# Fitting a nanobody to the helices of Blo t 5

The site on the mite allergen Blo t 5 poses a problem of mixed chemistry. Its helices display leucines and isoleucines among acidic side chains, so a binder has to cover hydrocarbon without burying carboxylates that lack a polar partner. Every structure and binding effect here is a computed prediction, presumably sensible but unmeasured.

Target sequence: MKFAIVLIACFAASVLAQEHKPKKDDFRNEFDHLLIEQANHAIEKGEHQLLYLQHQLDELNENKSKELQEKIIRELDVVCAMIEGAQGALERELKRTDLNILERFNYEEAQTLSKILLKDLKETEQKVKDIQTQ

Starting nanobody: EVQLLESGGGLVQPGGSLRLSCAASGFYIIYHAMSWVRQAPGKGPEWVSGIAAARGNTYYADSVKGRFTISRDNSKNTLYLQMNSLRAEDTAVYYCARGYHFVPDEDIEYRGQGTLVTVSS

Backbone model:
Amino acid sequence: MKFAIVLIACFAASVLAQEHKPKKDDFRNEFDHLLIEQANHAIEKGEHQLLYLQHQLDELNENKSKELQEKIIRELDVVCAMIEGAQGALERELKRTDLNILERFNYEEAQTLSKILLKDLKETEQKVKDIQTQ
Amino acid sequence: EVQLLESGGGLVQPGGSLRLSCAASGFYIIYHAMSWVRQAPGKGPEWVSGIAAARGNTYYADSVKGRFTISRDNSKNTLYLQMNSLRAEDTAVYYCARGYHFVPDEDIEYRGQGTLVTVSS
């Protein structure tokens, strides 16, 4: 489905400044709306954590503390697990044959974002693990 | 903290070209819709172009379609607007913003200070 067609059709309903954020009336029922809100929240939190942990990686490169390295790895593991959970839920819903065009679009966008974010988190974790510490 | 820093504006003759840049910090642009909005002297803001999160589908106002190209470099966390075949009516301060802003107002959250483009004979 072309994003431009969906965007034009939703233009009157989403007139104001809207970041990538699903709207309530994109969904026929509250379950799908709540699920996508939770997935998008996990993704947003994951982005904030990635930014924070990239700064922690910079600190680790300077002081080479094994304690800091282990802390960063633990925090990355937690964030990865959260994003993997969201991915699992999105993957299950995307196997449904009853999704309409807007429902499928919203799930696919969240899945795409979670995939990119998880890749970035795992690359960061590998960089942290590769630092030789005391 | 979210910061956006526009650059690349200047004085150019009609038919000329400019490339605007927007350096983002405090967030990663790949995860967000991004847009260019312009404001001519004495007028309200006007949406120019947008790019979707992740896949990066692009959108343009009818007045700039075929002449302007929005793009981004995720590794540099930077948004671009290539402006070709410039006209006097393109004269404005150009802002980048997080979000689509298809109908912008003067209270756009998360925009930069702007960069002035003047198209004059």
């Amino acid at each position: 489905m072309k994003f431009a067609i969906v965007l034009i059709a939703c233009f009157a309903a989403s007139v104001l400044a809207q970041e990538h954020k699903p709207k309530k009336d994109d969904f026929r029922n509250e379950f799908d709306h709540l699920l996508i809100e939770q997935a998008n929240h996990a993704i947003e939190k994951g982005e904030h954590q990635l930014l924070y942990l990239q700064h922690q990686l910079d600190e680790l490169n300077e002081n080479k503390s094994k304690e800091l390295q282990e802390k960063i790895i633990r925090e990355l593991d937690v964030v990865c697990a959260m994003i993997e959970g969201a991915q699992g839920a999105l993957e299950r819903e995307l196997k449904r044959t009853d999704l309409n065009i807007l429902e499928r679009f919203n799930y696919e966008e969240a899945q795409t974002l979670s995939k990119i974010l998880l890749k970035d988190l795992k690359e960061t974790e590998q960089k942290v693990k590769d630092i030789q510490t005391q | 903290e979210v910061q956006l820093l526009e650059s690349g504006g200047g004085l150019v003759q009609p038919g000329g070209s400019l490339r605007l840049s927007c350096a983002a910090s405090g967030f990663y642009i790949i995860y967000h819709a991004m847009s260019w909005v312009r404001q001519a002297p004495g007028k309200g803001p006007e949406w120019v172009s947008g790019i979707a999160a992740a896949r990066g589908n692009t959108y343009y106002a009818d007045s700039v379609k075929g002449r302007f190209t929005i793009s981004r470099d995720n590794s540099k966390n930077t948004l671009y607007l290539q402006m070709n075949s410039l006209r006097a009516e393109d004269t404005a301060v150009y802002y980048c913003a997080r979000g689509y802003h298809f109908v912008p107002d003067e209270d756009i959250e998360y925009r930069g200070q702007g960069t002035l483009v003047t198209v004059s004979s």

Numbering runs sequentially along each chain, with no antibody scheme. The starting model binds mainly through CDR1, near target E47 and I116, and CDR2, near target E108 to L113. Each round modifies the baseline, meaning the best design so far, and is compared with it.

## Round 1: N57S and Y100F

N57S in CDR2 with Y100F in CDR3 is predicted to be damaging. Binder N57 has no stable partner, Y100 only grazes target Q18, and the variant cannot be placed reliably. Such sparse contacts do not explain the loss. The starting design remains the baseline.

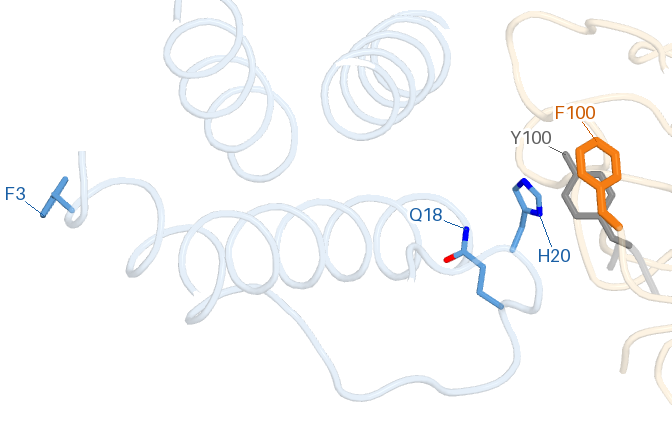
Y100F near target F3, Q18 and H20, with the old side chain gray, the new one orange and target residues blue. Only one of the repeated predictions is pictured each time, with dashes for its possible hydrogen bonds; the text follows the consensus of the predictions, so the two can differ.

## Round 2: R55L

With R55L in CDR2, predicted affinity is lower. Binder R55 forms a salt bridge with target E108, while the leucine variant has no dependable binding mode. Leucine cannot pair with a carboxylate, so the missing charge is a likely cause. R55 stays.

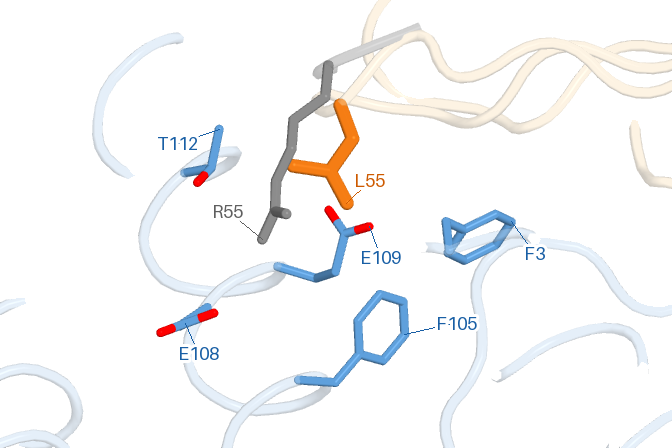
R55L laid onto the earlier pose, near target F105, E108, E109 and T112.

## Round 3: Y28R and A54F

Combining Y28R in CDR1 with A54F in CDR2 is predicted to be severely damaging. Binder Y28 lies against target L50 and L51, and binder A54 against target T112 and L113. The variant's placement is uncertain. A charge beside the leucines or a ring crowding the alanine's space could be responsible, and both substitutions are dropped.

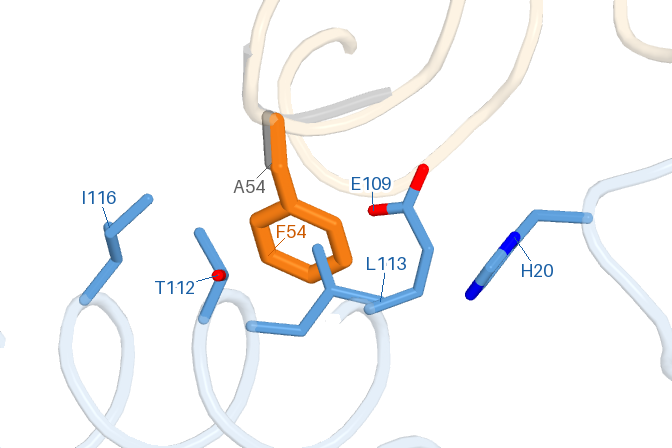
A54F laid onto the earlier pose, near target E109, T112, L113 and I116.

## Round 4: G99N

G99N in CDR3 is predicted to be tolerated, with essentially unchanged affinity. Like glycine, asparagine only brushes target E19. The nanobody shifts and its Y100 meets target K21, but this brings no clear benefit, so the baseline keeps G99.

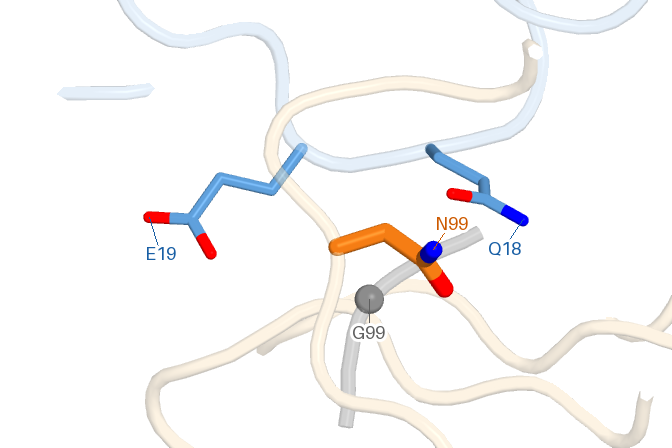
G99N beside target Q18 and E19.

## Round 5: Y31I and H101M

For Y31I in CDR1 with H101M in CDR3, predicted affinity is much lower. Binder Y31 rests against target E47, I116 and L117 and hydrogen-bonds to D120, whereas binder H101 hardly reaches target Q18. No reliable complex emerges for the variant. Losing tyrosine's ring and hydroxyl is the likelier cause, though the pairing leaves this unproven. Neither change is kept.

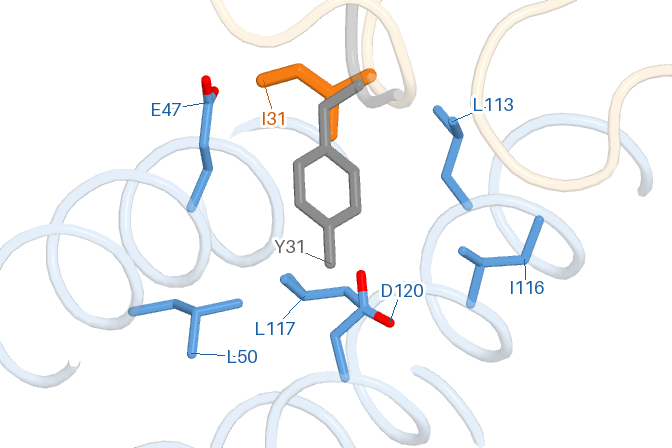
Y31I among target E47, I116, L117 and D120.

## Round 6: A54F and F102I

A54F in CDR2 with F102I in CDR3 is predicted to be strongly damaging. Binder F102 has no lasting contact in the baseline, while the A54 methyl meets target T112 and L113. The variant's position is unresolved. Sharing A54F with round 3 suggests crowding at that position, without isolating it. The baseline stands.

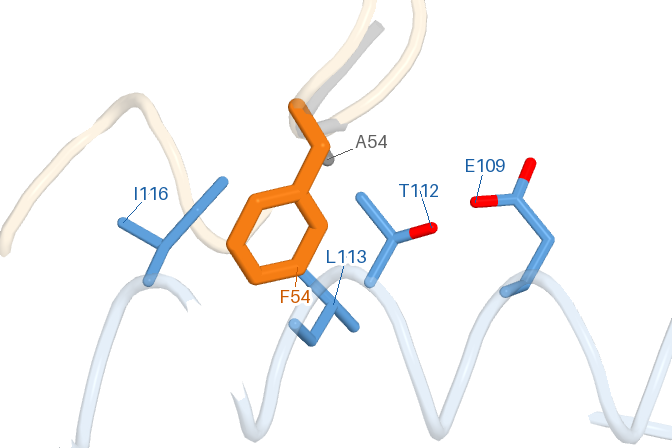
A54F overlaid on the earlier pose, with target E109, T112, L113 and I116.

## Round 7: N57W and H101L

N57W in CDR2 and H101L in CDR3 leave predicted affinity about level. Tryptophan just reaches target F105, where asparagine had no partner, and leucine gives up histidine's faint touch on target Q18. In the shifted pose, binder A53 meets target L113 and binder R55 leans on target E108 and T112. These added contacts yield no net gain, and the pair is not adopted.

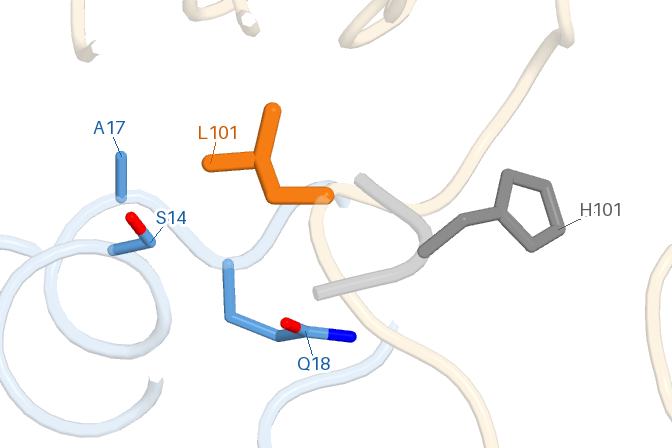
H101L near target S14, A17 and Q18, with the old binder laid onto the new pose.

## Round 8: Y28F

Y28F in CDR1 is predicted to be advantageous. Phenylalanine preserves both the backbone hydrogen bond to target E47 and the contact with target L50 and L51, while the pose adjusts. A ring without a hydroxyl may suit these leucines better, although the unchanged contacts do not establish why. F28 enters the baseline.

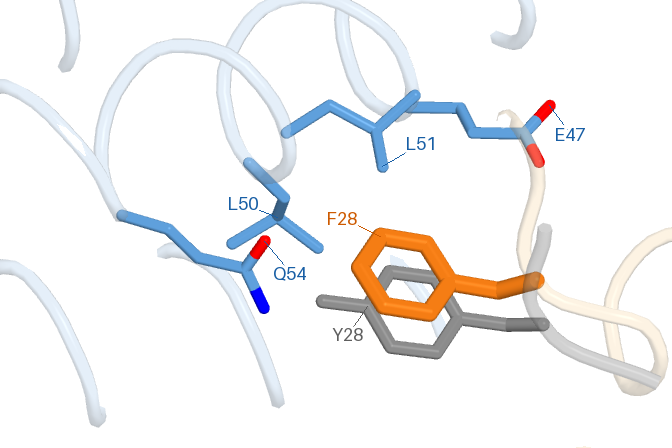
Y28F beside target E47, L50, L51 and Q54.

## Round 9: V103L and D105F

With V103L and D105F, both in CDR3, predicted affinity is higher. Neither original residue has a stable contact. Now binder L103 lies against target F105, and the binder's own F105 against target P22. As the nanobody moves, its H101 gains target I43 and its F102 gains target I36. Wider hydrophobic coverage plausibly explains the gain, though the credit cannot be divided. Both substitutions are carried forward.

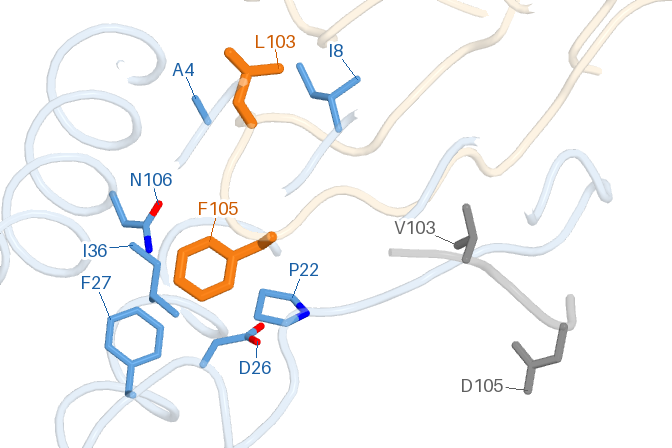
V103L and D105F near target P22, D26, F27 and I36, with the old binder laid onto the new pose.

## Round 10: A54L and Y100T

A54L in CDR2 plus Y100T in CDR3 gives far lower predicted affinity. Binder Y100 only skims target N40, while binder A54 still sits against target T112 and L113. The variant has no trustworthy placement. Another bulky replacement for A54 fits the idea of a tight space, but Y100T may contribute. Both are discarded.

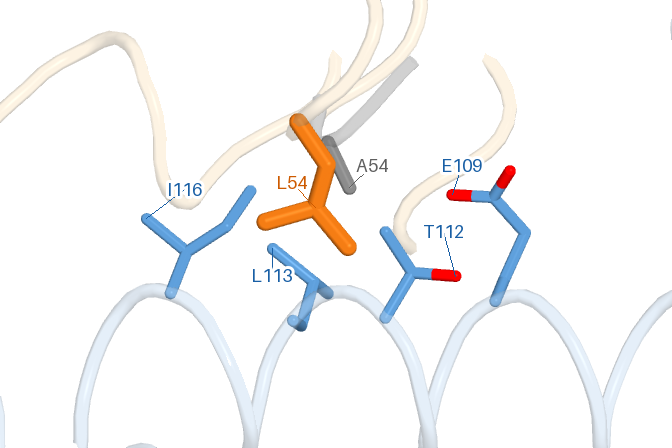
A54L laid onto the earlier pose, near target E109, T112, L113 and I116.

## Round 11: Y100E and H101G

The CDR3 pair Y100E and H101G is predicted to be damaging. Binder H101 covers target N40, I43 and E44 in the baseline, but neither new residue holds a contact. The pose shifts, also separating binder Y31, A53 and F102 from target L50, L113 and I36, respectively. Removing the histidine ring and adding negative charge near an acidic helix could each matter. The baseline is unchanged.

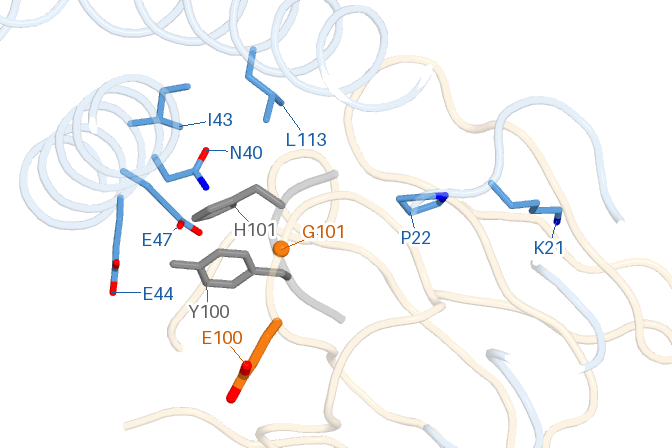
Y100E and H101G near target N40, I43, E44 and E47.

## Round 12: N57I and Y100R

Together, N57I in CDR2 and Y100R in CDR3 are predicted to be advantageous. In an adjusted pose, isoleucine settles against target F105, which asparagine did not engage. Arginine trades tyrosine's glancing contact with target N40 for a salt bridge to target E37. Each side chain suits its partner, so either or both may help. The pair joins the baseline.

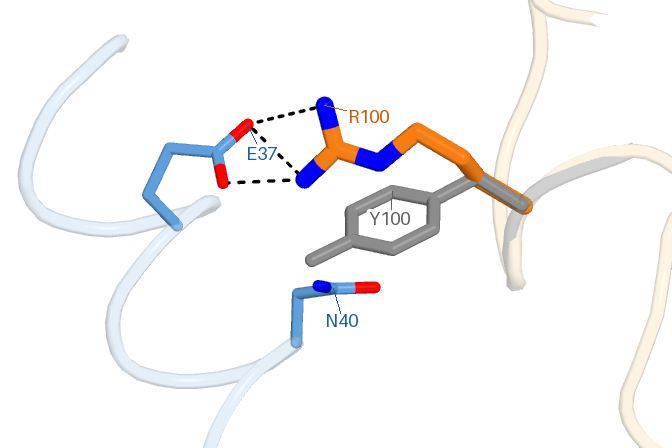
Y100R near target E37 and N40, with the old binder laid onto the new pose.

## Round 13: A52S and H101G

After A52S in CDR2 and H101G in CDR3, predicted affinity is lower. Serine, like alanine, only brushes target E109, adding a faint touch on target F105. Glycine loses histidine's contacts with target I43 and E44. The nanobody moves, and its I57, R100 and F102 lose target F105, E37 and I36, respectively. H101 may therefore help seat its neighbours. Neither substitution is retained.

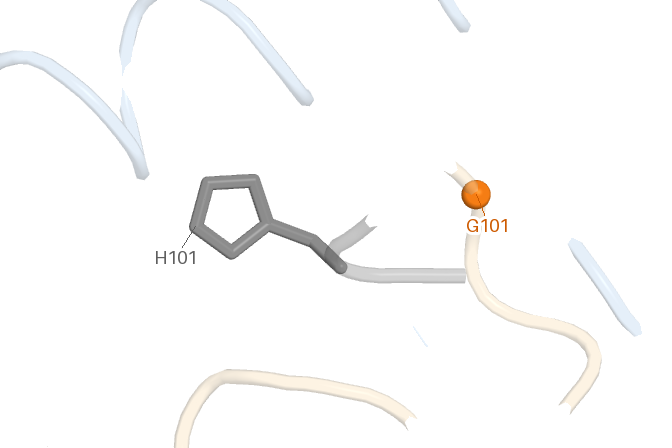
H101G with the old binder laid onto the new pose and no target residue close enough to draw.

## Round 14: A52S and G99L

Pairing A52S in CDR2 with G99L in CDR3 is predicted to be damaging. Serine again grazes target F105 and E109, and binder position 99 has no stable contact before or after. The pose changes and binder R100 loses its salt bridge to target E37, suggesting an indirect effect. The baseline holds.

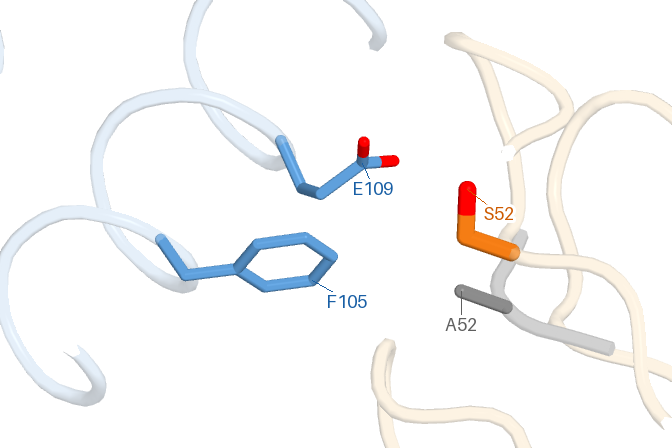
A52S beside target F105 and E109.

## Round 15: F28Y and Y31K

With F28Y and Y31K in CDR1, predicted affinity is far lower. The variant cannot be positioned with confidence. F28Y reverses the gain of round 8 beside target L50 and L51. Y31K removes a ring that contacts target E47, L50 and L117, along with the hydrogen bond to D120. Lysine could in principle pair with either acid, but probably cannot replace that broad surface. F28 and Y31 remain.

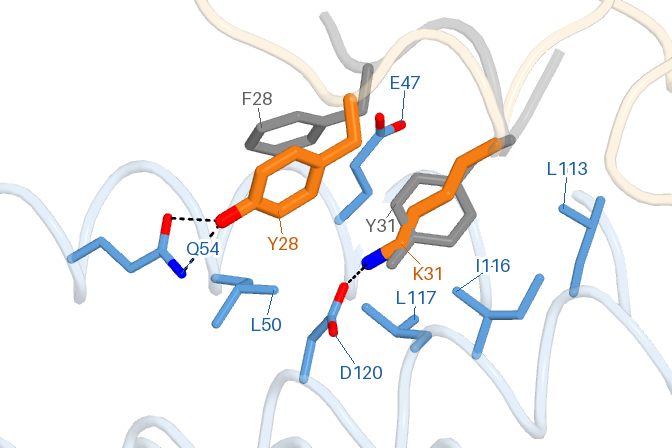
F28Y and Y31K among target E47, L50, L117 and D120.

## Round 16: G99L

On its own, G99L in CDR3 is predicted to be damaging. Neither residue engages the target steadily, yet the pose shifts and binder R55 and I57 lose their hold on target F105. Leucine may disturb the loop's shape. Asparagine was tolerated on an earlier baseline, so a strict need for glycine does not follow. G99 is kept.

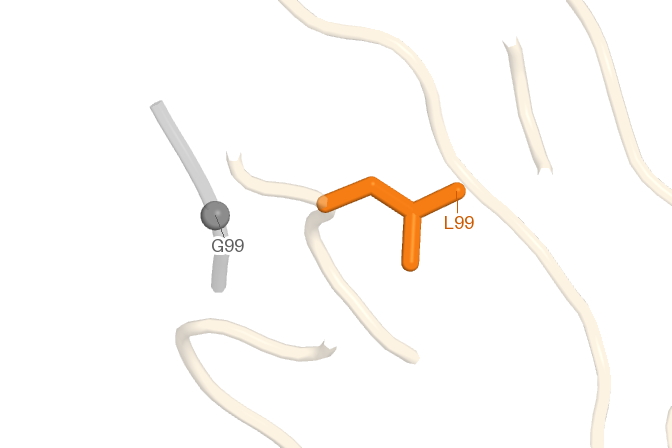
G99L, with no target residue near enough to draw.

## Round 17: H101G and E106G

H101G with E106G, both in CDR3, is predicted to be severely damaging. Binder H101 loses target I43 and E44, and binder E106 loses a marginal contact with target K21. In the altered pose, binder R55 also parts from target F105. Two new glycines may loosen the loop on top of removing contacts. Neither is carried forward.

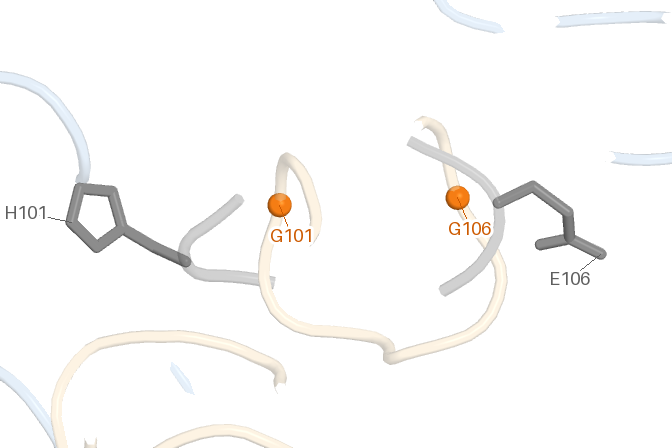
H101G and E106G with the old binder laid onto the new pose and no target residue close enough to draw.

## The final design

The best design is the baseline from round 12, carrying Y28F, N57I, Y100R, V103L and D105F. Its predicted affinity is much higher than that of the start, and its interface is modelled with moderate confidence.

Final sequence: EVQLLESGGGLVQPGGSLRLSCAASGFFIIYHAMSWVRQAPGKGPEWVSGIAAARGITYYADSVKGRFTISRDNSKNTLYLQMNSLRAEDTAVYYCARGRHFLPFEDIEYRGQGTLVTVSS

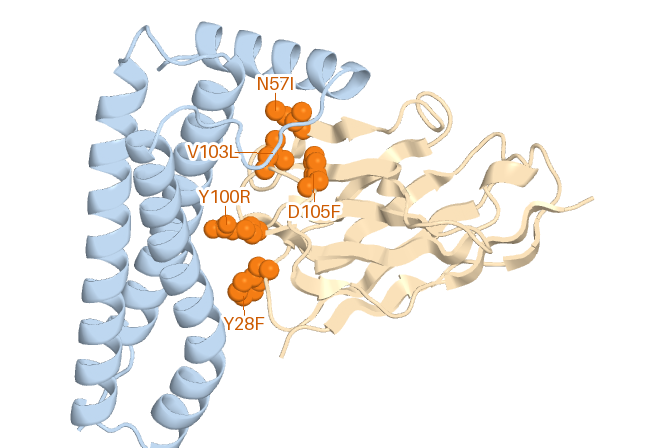
The final complex, with the target pale blue, the binder pale orange and side chains that differ from the start as orange spheres.

## What this target wants from a binder

In CDR1, the predictions favor aromatic side chains matched to their surroundings. Binder F28 covers target L50 and L51 and does better without a hydroxyl, whereas binder Y31 has a hydrogen-bond partner in target D120. Binder I30 meets target I116 and binder H32 hydrogen-bonds to target E47, though neither is varied here.

In CDR2, they favor a small residue at 54, against target T112 and L113, and arginine at 55. In the final model, that arginine pairs with target E108 and E109 and hydrogen-bonds to the backbone of target F105. Binder I57, joined by L103 from CDR3, gives the same phenylalanine aliphatic partners.

In CDR3, the favored design places a positive charge at 100 beside target E37, histidine at 101 against target I43 and E44, and a hydrophobic ring at 102 across target I36, I43 and L113. Binder F105 arrives in an advantageous pair but shows no steady contact in the final model, so its own value is uncertain.

The predictions argue against leucine at binder positions 55 and 99, each tested alone. On the weaker evidence of paired substitutions, they also discourage bulk at 54, loss of the ring at 28 or 31, an acid at 100 and glycine at 101. Overall, they favor hydrophobic side chains over the target's nonpolar patches, with arginines reaching the glutamates alongside.